User: What surface does this minibinder cover on its target, a peptidylprolyl isomerase from Halieaceae?

Target: MAYLDVETELGAFCVLLLTDAAPITCNYFASLAKNNAFSDGSIFRIVSTNKHGEVEANPINVVQIGTHAAMAEQRSQVEHEHTGLTALQHDRWTVSAARFEPGELYGSFFVCLQREPALDFGGSRHADGKGFAAFGRVIDGHSVIQKAYVRAETDPCLTTRIAVSNIAYRE

Starting binder: MKLTKEEINELKKEIARKYGKEIEKAYVKYLKEGDKESYKEFLKWARKKFPGNEAAFKVAKELFL

Predicted structure:
């Protein structure tokens, strides 16, 4: 079993990597963690229906974690392991890869606060309908995610980022 | 005026096609700089681009995840 241990200024949480279902996506984030790519990471974006209202066709509730500026410049193209391929779903506590194009990762992942069908393959959250690559599940530290979620602002991008000091790979 | 879910999804596709690269550049700048000023400049741009169109403004600022 493989894990990511995430240290934030709000506490720590643990992601179980679903390597059997999404091996390529899991390896991408495991490699970033092993190379200390998250040493200046943050929780920088929170989408919340409580703050944003029903403006989107399919509103979502997620907490998004990302890398410092260097990782945003170093995009990686991997095979897009969408939920139609893996048979995973975007459920509460599902961890999934943020992306530009399908498989174009930029060192960011998000945690779902509830079932989010709009993020699955064929869902409408992304304009291309190809969904997102779910690759993990939060198995410990759920209260840390909930503390972050209540920090949601009027806009999803936070004016004060929540520090993530480390993400460590653990077997 | 209310847009249907289908109309919002078509608008999302159109904005992605027409302005996706410009929106991506602004988002990447925010990721790199980490400050609220770079994101505020993007929001000002989006508001000017889509005057009086809340659906288009919302779609533009939330295009990527």
């Amino acid at each position: 079993m493989a894990y990511l241990d995430v240290e934030t200024e709000l506490g720590a949480f643990c992601v179980l990597l679903l390597t059997d279902a999404a091996p390529i996506t899991c390896n991408y984030f495991a490699s970033l963690a092993k190379n200390n790519a998250f040493s200046d990471g943050s929780i920088f974006r929170i989408v919340s229906t409580n703050k944003h209202g029903e403006v989107e066709a399919n509103p979502i509730n997620v907490v998004q974690i990302g890398t410092h500026a260097a990782m945003a410049e170093q995009r990686s193209q991997v095979e897009h392991e969408h939920t139609g391929l893996t048979a995973l779903q975007h459920d509460r506590w599902t961890v999934s890869a943020a992306r530009f194009e399908p498989g174009e990762l930029y060192g960011s992942f998000f945690v779902c606060l509830q079932r989010e069908p709009a993020l699955d393959f064929g869902g409408s959250r992304h304009a291309d309908g190809k969904g997102f690559a779910a690759f993990g599940r939060v198995i410990d530290g759920h209260s840390v995610i909930q503390k972050a979620y209540v920090r949601a602002e009027t806009d999803p991008c936070l004016t004060t980022r929540i520090a993530v000091s480390n993400i460590a790979y653990r077997e | 005026m209310k847009l249907t879910k289908e109309e919002i999804n078509e608008l999302k596709k159109e904005i992605a096609r027409k302005y996706g690269k410009e929106i991506e550049k602004a988002y990447v700048k925010y990721l790199k700089e980490g400050d609220k000023e770079s994101y505020k400049e993007f929001l000002k741009w989006a508001r000017k681009k889509f005057p009086g169109n809340e659906a288009a403004f919302k779609v533009a600022k939330e295009l990527f995840l």

Advisor: The 65-residue helical binder covers a surface made mostly of loops, with some strand residues. It includes the target's aromatic Phe44, Phe100 and Tyr106, and the loops around Ala57, Arg125 and Asp155. All structures and effects described here are computed, and none is confirmed by experiment.

User: What does L31E do in the binder's first helix?

Advisor: It gives a predicted loss, so the starting sequence remains the working design. Leu31 rests against the target's Phe44 and Tyr106. Glutamate instead hydrogen-bonds to target His68, touches Met71 and forms a salt bridge with Arg161, which apparently cannot make up for the nonpolar contact with those rings.

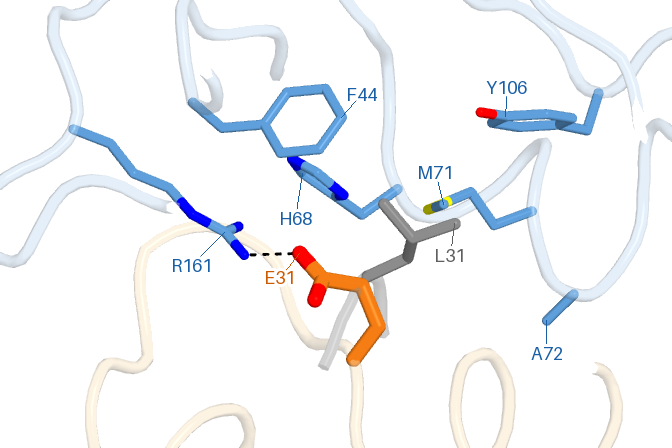
L31E, with the old side chain in gray, the new one in orange, and target residues including Phe44, His68, Tyr106 and Arg161 in blue. In every panel, a dashed line is a polar contact in that particular model; some don't hold up in repeat predictions, and the text doesn't count them.

User: And K58E, in the third helix?

Advisor: Predicted binding is about the same, and Lys58 stays. Lysine lies against the target's Val55 while glutamate only grazes it, suggesting that this contact contributes little.

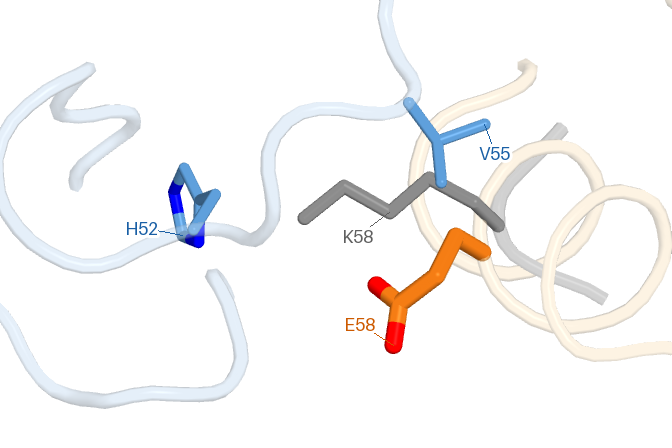
K58E beside target His52 and Val55.

User: What about Y30F, in the first helix?

Advisor: This replacement is expected to help, and it enters the working design. Tyr30 hydrogen-bonds to the target's Arg161 and the backbone of Phe44 and Leu158. Phenylalanine gives up those bonds and sits against target Phe44 and Cys157. Meanwhile, binder Gly34 and Tyr39 gain hydrogen bonds to target Arg161 and Asp155, respectively, so removing the hydroxyl may let neighboring residues settle better.

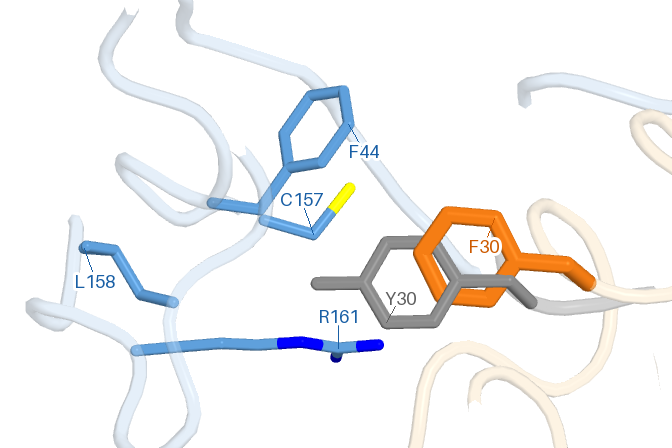
Y30F with target Phe44, Cys157, Leu158 and Arg161.

User: How does K12F fare, earlier in that helix?

Advisor: The variant is expected to be a much weaker binder and is dropped. Lys12 forms a salt bridge with the target's Glu56 and hydrogen-bonds to the backbone of Ser124 and Arg125. Phenylalanine touches target Asn58 and Arg125, but its ring has no charge or hydrogen-bond donor, which probably explains the cost.

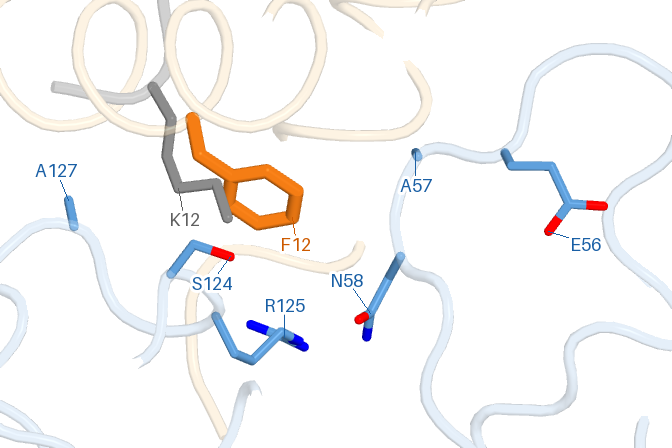
K12F among target Glu56, Asn58, Ser124 and Arg125.

User: And nearby I8M?

Advisor: Little change is predicted, so Ile8 stays. Both side chains contact the target's Ala57, whose methyl group seems to accept either nonpolar partner.

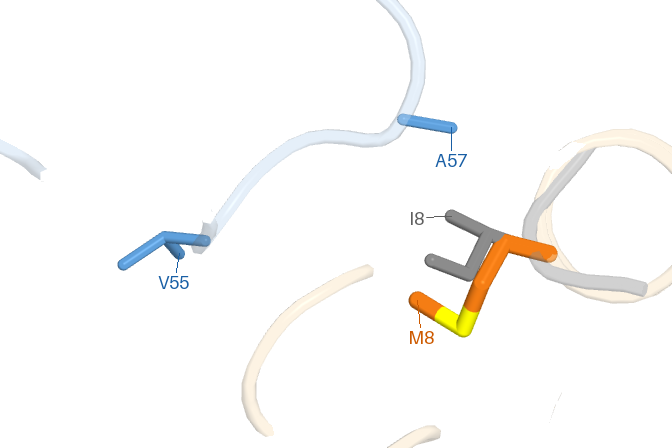
I8M beside target Val55 and Ala57.

User: Back at position 31, what does L31V do?

Advisor: It is expected to hurt, and leucine is retained. In the working design, Leu31 reaches the target's Phe44, Met71 and Tyr106. Valine loses the Tyr106 contact, although its backbone bonds to target His68 and Arg161. Together with the glutamate variant, this suggests that the site wants both nonpolar character and leucine's reach.

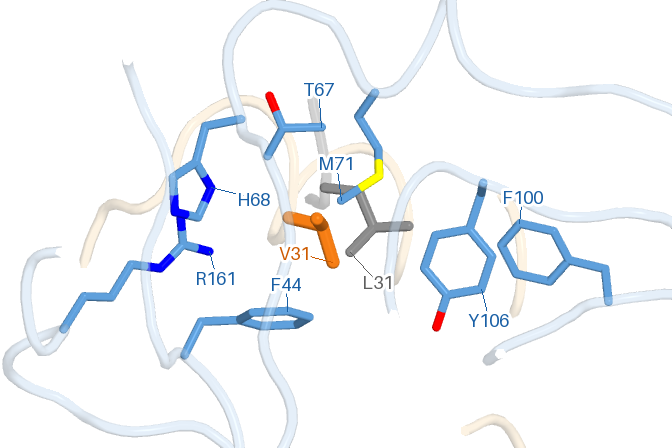
L31V with target Phe44, His68, Met71, Tyr106 and Arg161.

User: What happens with K61H, in the third helix?

Advisor: The predicted loss is large, so Lys61 stays. Its salt bridge with the target's Asp155 gives way to a histidine contact with target Pro156. Being shorter and mostly uncharged, histidine is probably a poor substitute opposite the aspartate.

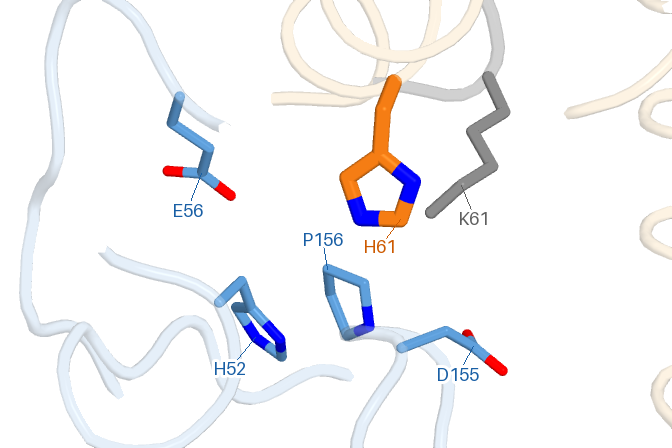
K61H near target Asp155 and Pro156.

User: And E62S, next door?

Advisor: It is predicted to be neutral and is not adopted. Glu62 leans on the target's Pro156, and its backbone bonds to target Arg125. Serine only brushes the surface, so those interactions appear dispensable.

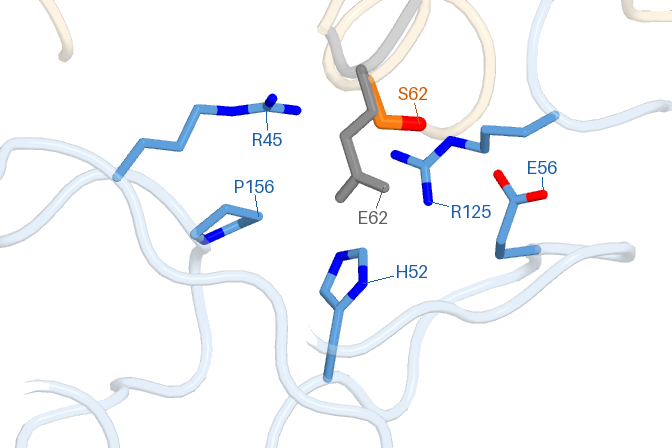
E62S with target Arg45, Glu56, Arg125 and Pro156.

User: How does K58L compare with the working design?

Advisor: This variant is expected to be a weaker binder and is set aside. Leucine touches the target's Val55 just as lysine does, and the contacts do not explain the difference.

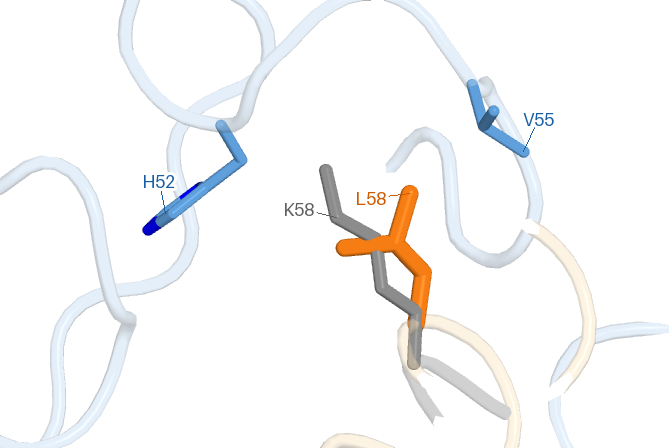
K58L beside target His52 and Val55.

User: What does N9Q do in the first helix?

Advisor: It brings a predicted gain and joins Y30F in the working design. Asn9 hydrogen-bonds to the target's Asn58, whereas glutamine lies against target Ser124 and bonds to its backbone. The extra methylene plausibly carries the amide to a better partner, on the loop that binder Lys12 already holds. The gain comes even though binder Phe30 loses touch with target Phe44.

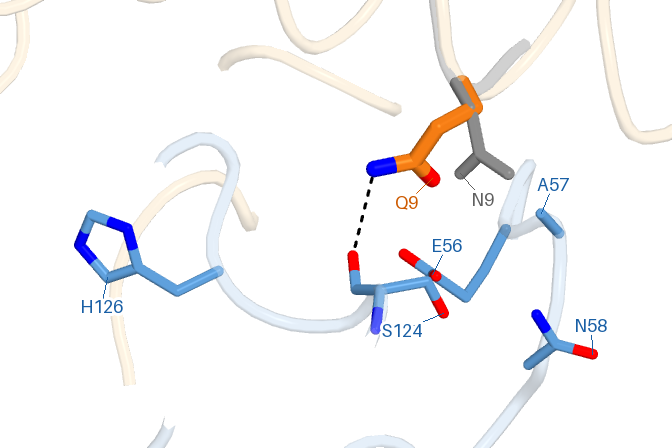
N9Q with target Asn58, Ser124 and His126.

User: And Y27W, farther along the helix?

Advisor: No real difference is expected, and Tyr27 stays. Both rings meet the target's Phe100. Tryptophan also reaches target Cys157, so there seems to be room for a larger aromatic but little reward.

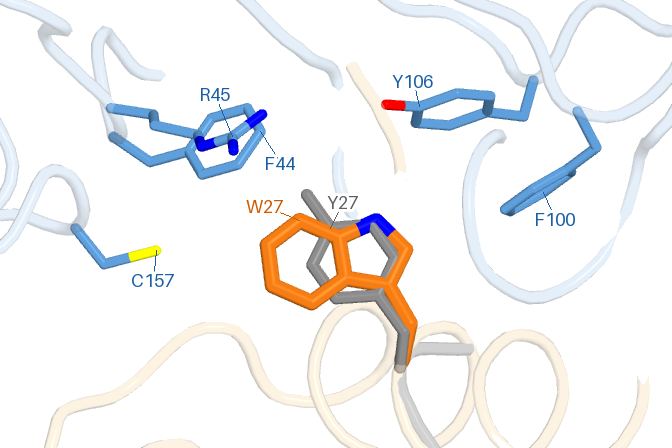
Y27W among target Phe44, Phe100, Tyr106 and Cys157.

User: What about G34K, in the loop after that helix?

Advisor: Lysine here is expected to hurt and is not kept. Glycine's backbone bond to the target's Arg161 is exchanged for a salt bridge with Asp40 and contact with His68. Elsewhere, binder Lys12 loses its salt bridge with target Glu56, so the new charge pair may not repay what is disturbed.

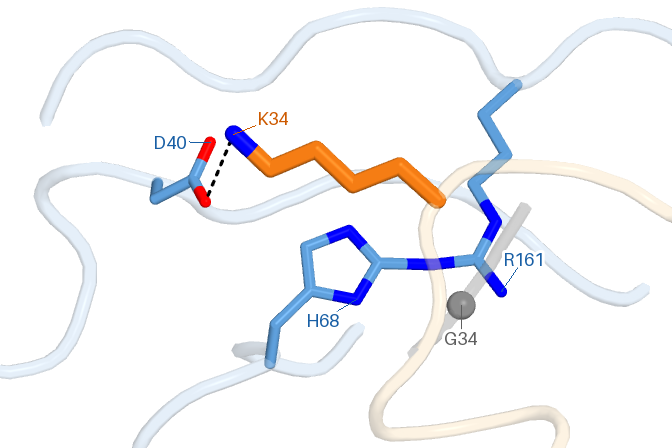
G34K with target Asp40, His68 and Arg161.

User: What comes of I8Q, in the first helix?

Advisor: It causes a large predicted loss, and Ile8 remains. In the working design, isoleucine nestles against the target's Val55, Glu56 and Ala57, while glutamine offers just a hydrogen bond to Glu56. Since methionine is tolerated, nonpolar contact with this loop is probably what matters.

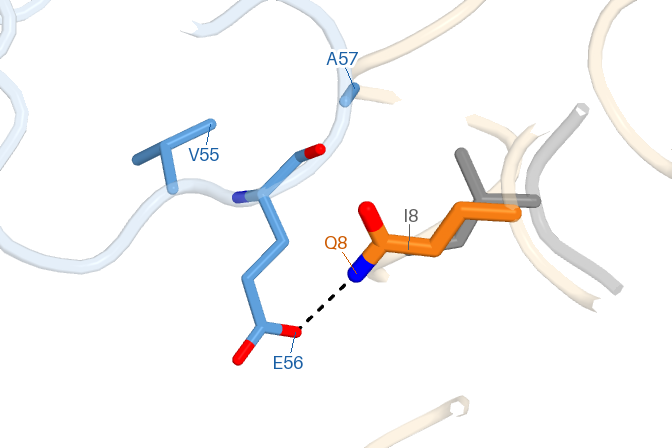
I8Q beside target Val55, Glu56 and Ala57.

User: And K5R, near the start of the helix?

Advisor: Predicted binding holds level, so Lys5 stays. Lysine touches the target's Ala57, while arginine bonds to the backbone of target Glu56 and Ala57 and meets Pro59. Those added hydrogen bonds may do little more than replace bonds to water.

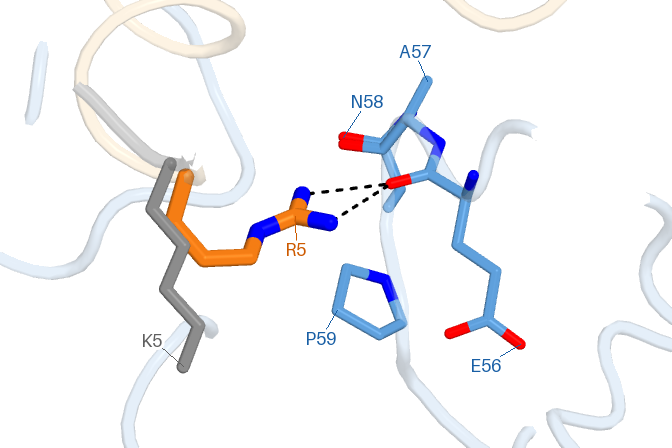
K5R with target Glu56, Ala57 and Pro59.

User: What does F64I do in the binder's tail?

Advisor: It is expected to hurt badly, and Phe64 is retained. Both residues make a backbone hydrogen bond to the target's Arg45, but isoleucine loses the contact with target Phe100. That aromatic pairing may help seat the whole binder, since its Lys5, Ile8 and Lys12 also lose contacts with target Glu56 or Ala57.

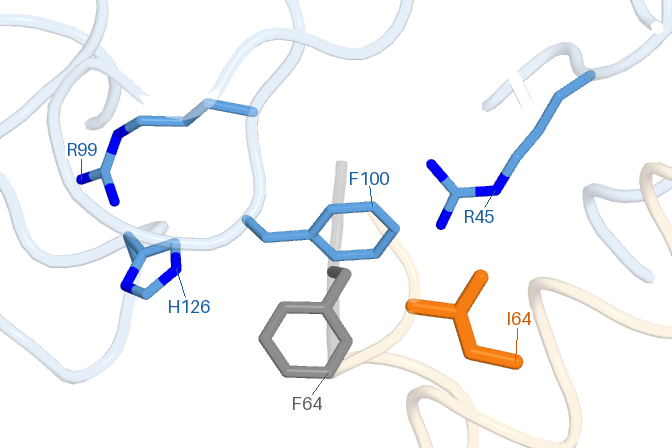
F64I near target Arg45, Arg99 and Phe100.

User: Returning to the loop, what about G34F?

Advisor: This variant is expected to be a stronger binder and becomes the working design. Phenylalanine keeps glycine's backbone bond to the target's Arg161 and lays its ring against target Phe44, His68, Met71 and Arg161. Unlike lysine, it seems to fill a partly nonpolar patch without sacrificing existing interactions.

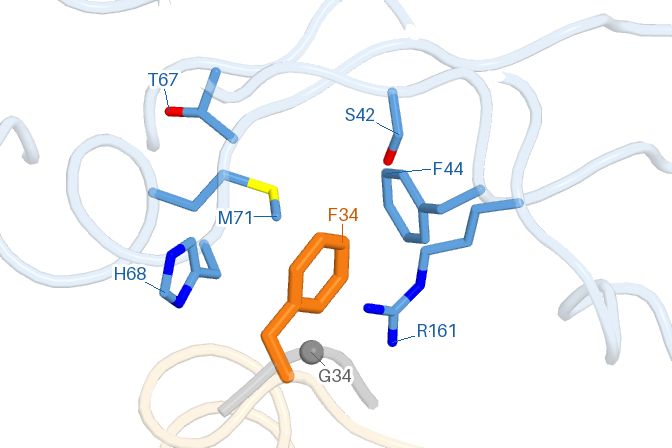
G34F among target Phe44, His68, Met71 and Arg161.

User: How does Y39V fare, in the second helix?

Advisor: There is a large predicted loss, so Tyr39 stays. Tyrosine spans the target's Asp155 and Cys157 and hydrogen-bonds to the aspartate. Valine keeps only the Cys157 contact, and binder Gln9 also loses its bond to target Ser124. The ring's reach and the hydroxyl may both matter, but this variant cannot separate them.

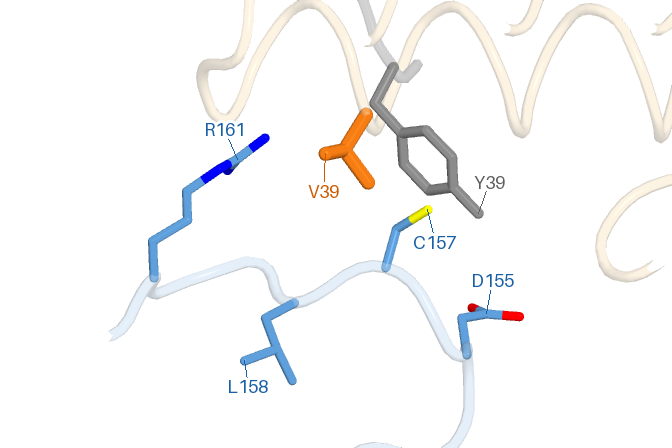
Y39V beside target Asp155 and Cys157.

User: And E62Q, in the third helix?

Advisor: The prediction is essentially unchanged, and Glu62 remains. Glutamine preserves both the backbone bond to the target's Arg125 and the contact with its Pro156. As with serine, the negative charge appears unnecessary.

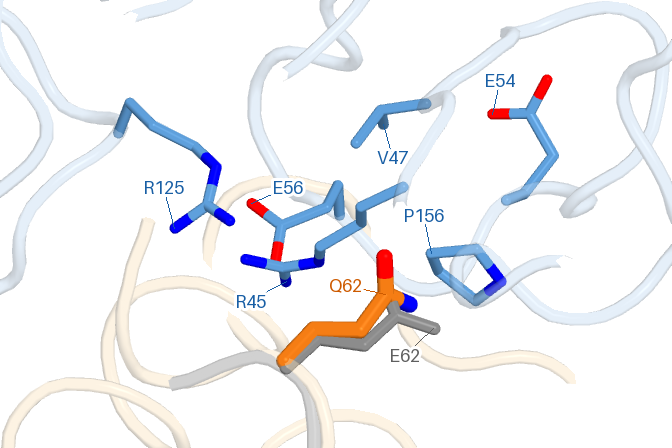
E62Q with target Arg125 and Pro156.

User: What does F30V do in the first helix?

Advisor: It gives a predicted loss and is not adopted. Phe30 rests on the target's Cys157, whereas valine makes no lasting contact with the target, probably because it is too short.

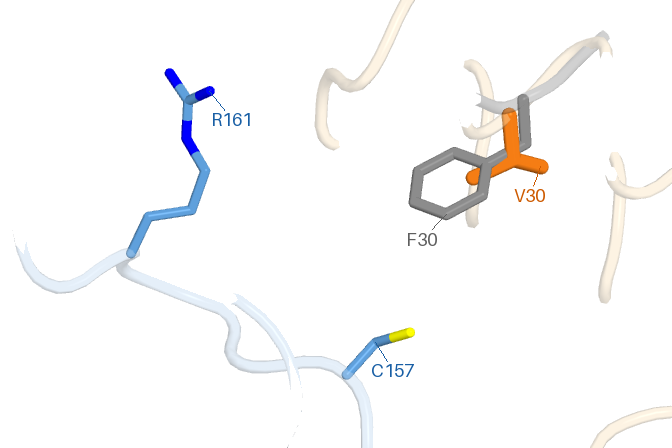
F30V near target Cys157 and Arg161.

User: Which design comes out best overall?

Advisor: The working design carrying N9Q, Y30F and G34F does. It is expected to be a much stronger binder than the starting design, and its interface is modelled with confidence.

Its sequence is: MKLTKEEIQELKKEIARKYGKEIEKAYVKFLKEFDKESYKEFLKWARKKFPGNEAAFKVAKELFL

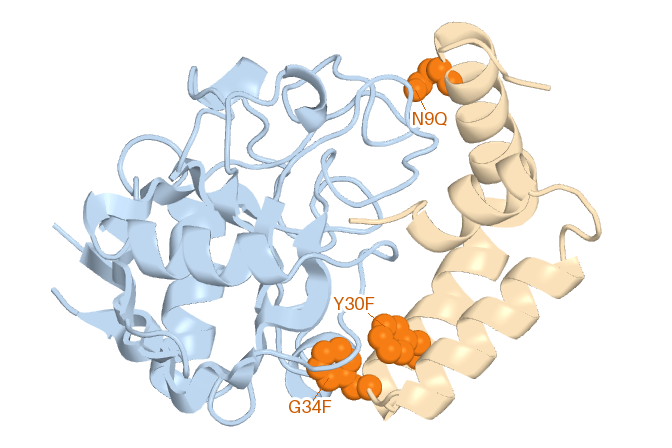
The whole final complex, with the target in pale blue, the binder in pale orange and the side chains that differ from the start as orange spheres.

User: So what does this target want from a binder?

Advisor: The predictions favor substantial nonpolar side chains over the target's Phe44, Met71, Phe100, Tyr106 and Cys157. On the binder, that means phenylalanine at 30, 34 and 64 and leucine at 31, with either tyrosine or tryptophan at 27. Isoleucine or methionine at 8 suits the loop around target Ala57.

They also favor polar groups long enough to reach particular partners. Binder Gln9 and Lys12 engage the target's backbone around Ser124, while binder Tyr39 and Lys61 hold target Asp155. The replacements tried at binder positions 5 and 62 make little difference, and 58 accepts glutamate but fares worse with leucine.

The predictions argue against shrinking binder positions 30, 31 or 39 to valine, putting glutamine at 8, glutamate at 31 or lysine at 34, removing the ring at 64, or giving up the lysines at 12 and 61. They also warn against trading away a good nonpolar contact merely to add a hydrogen bond or salt bridge.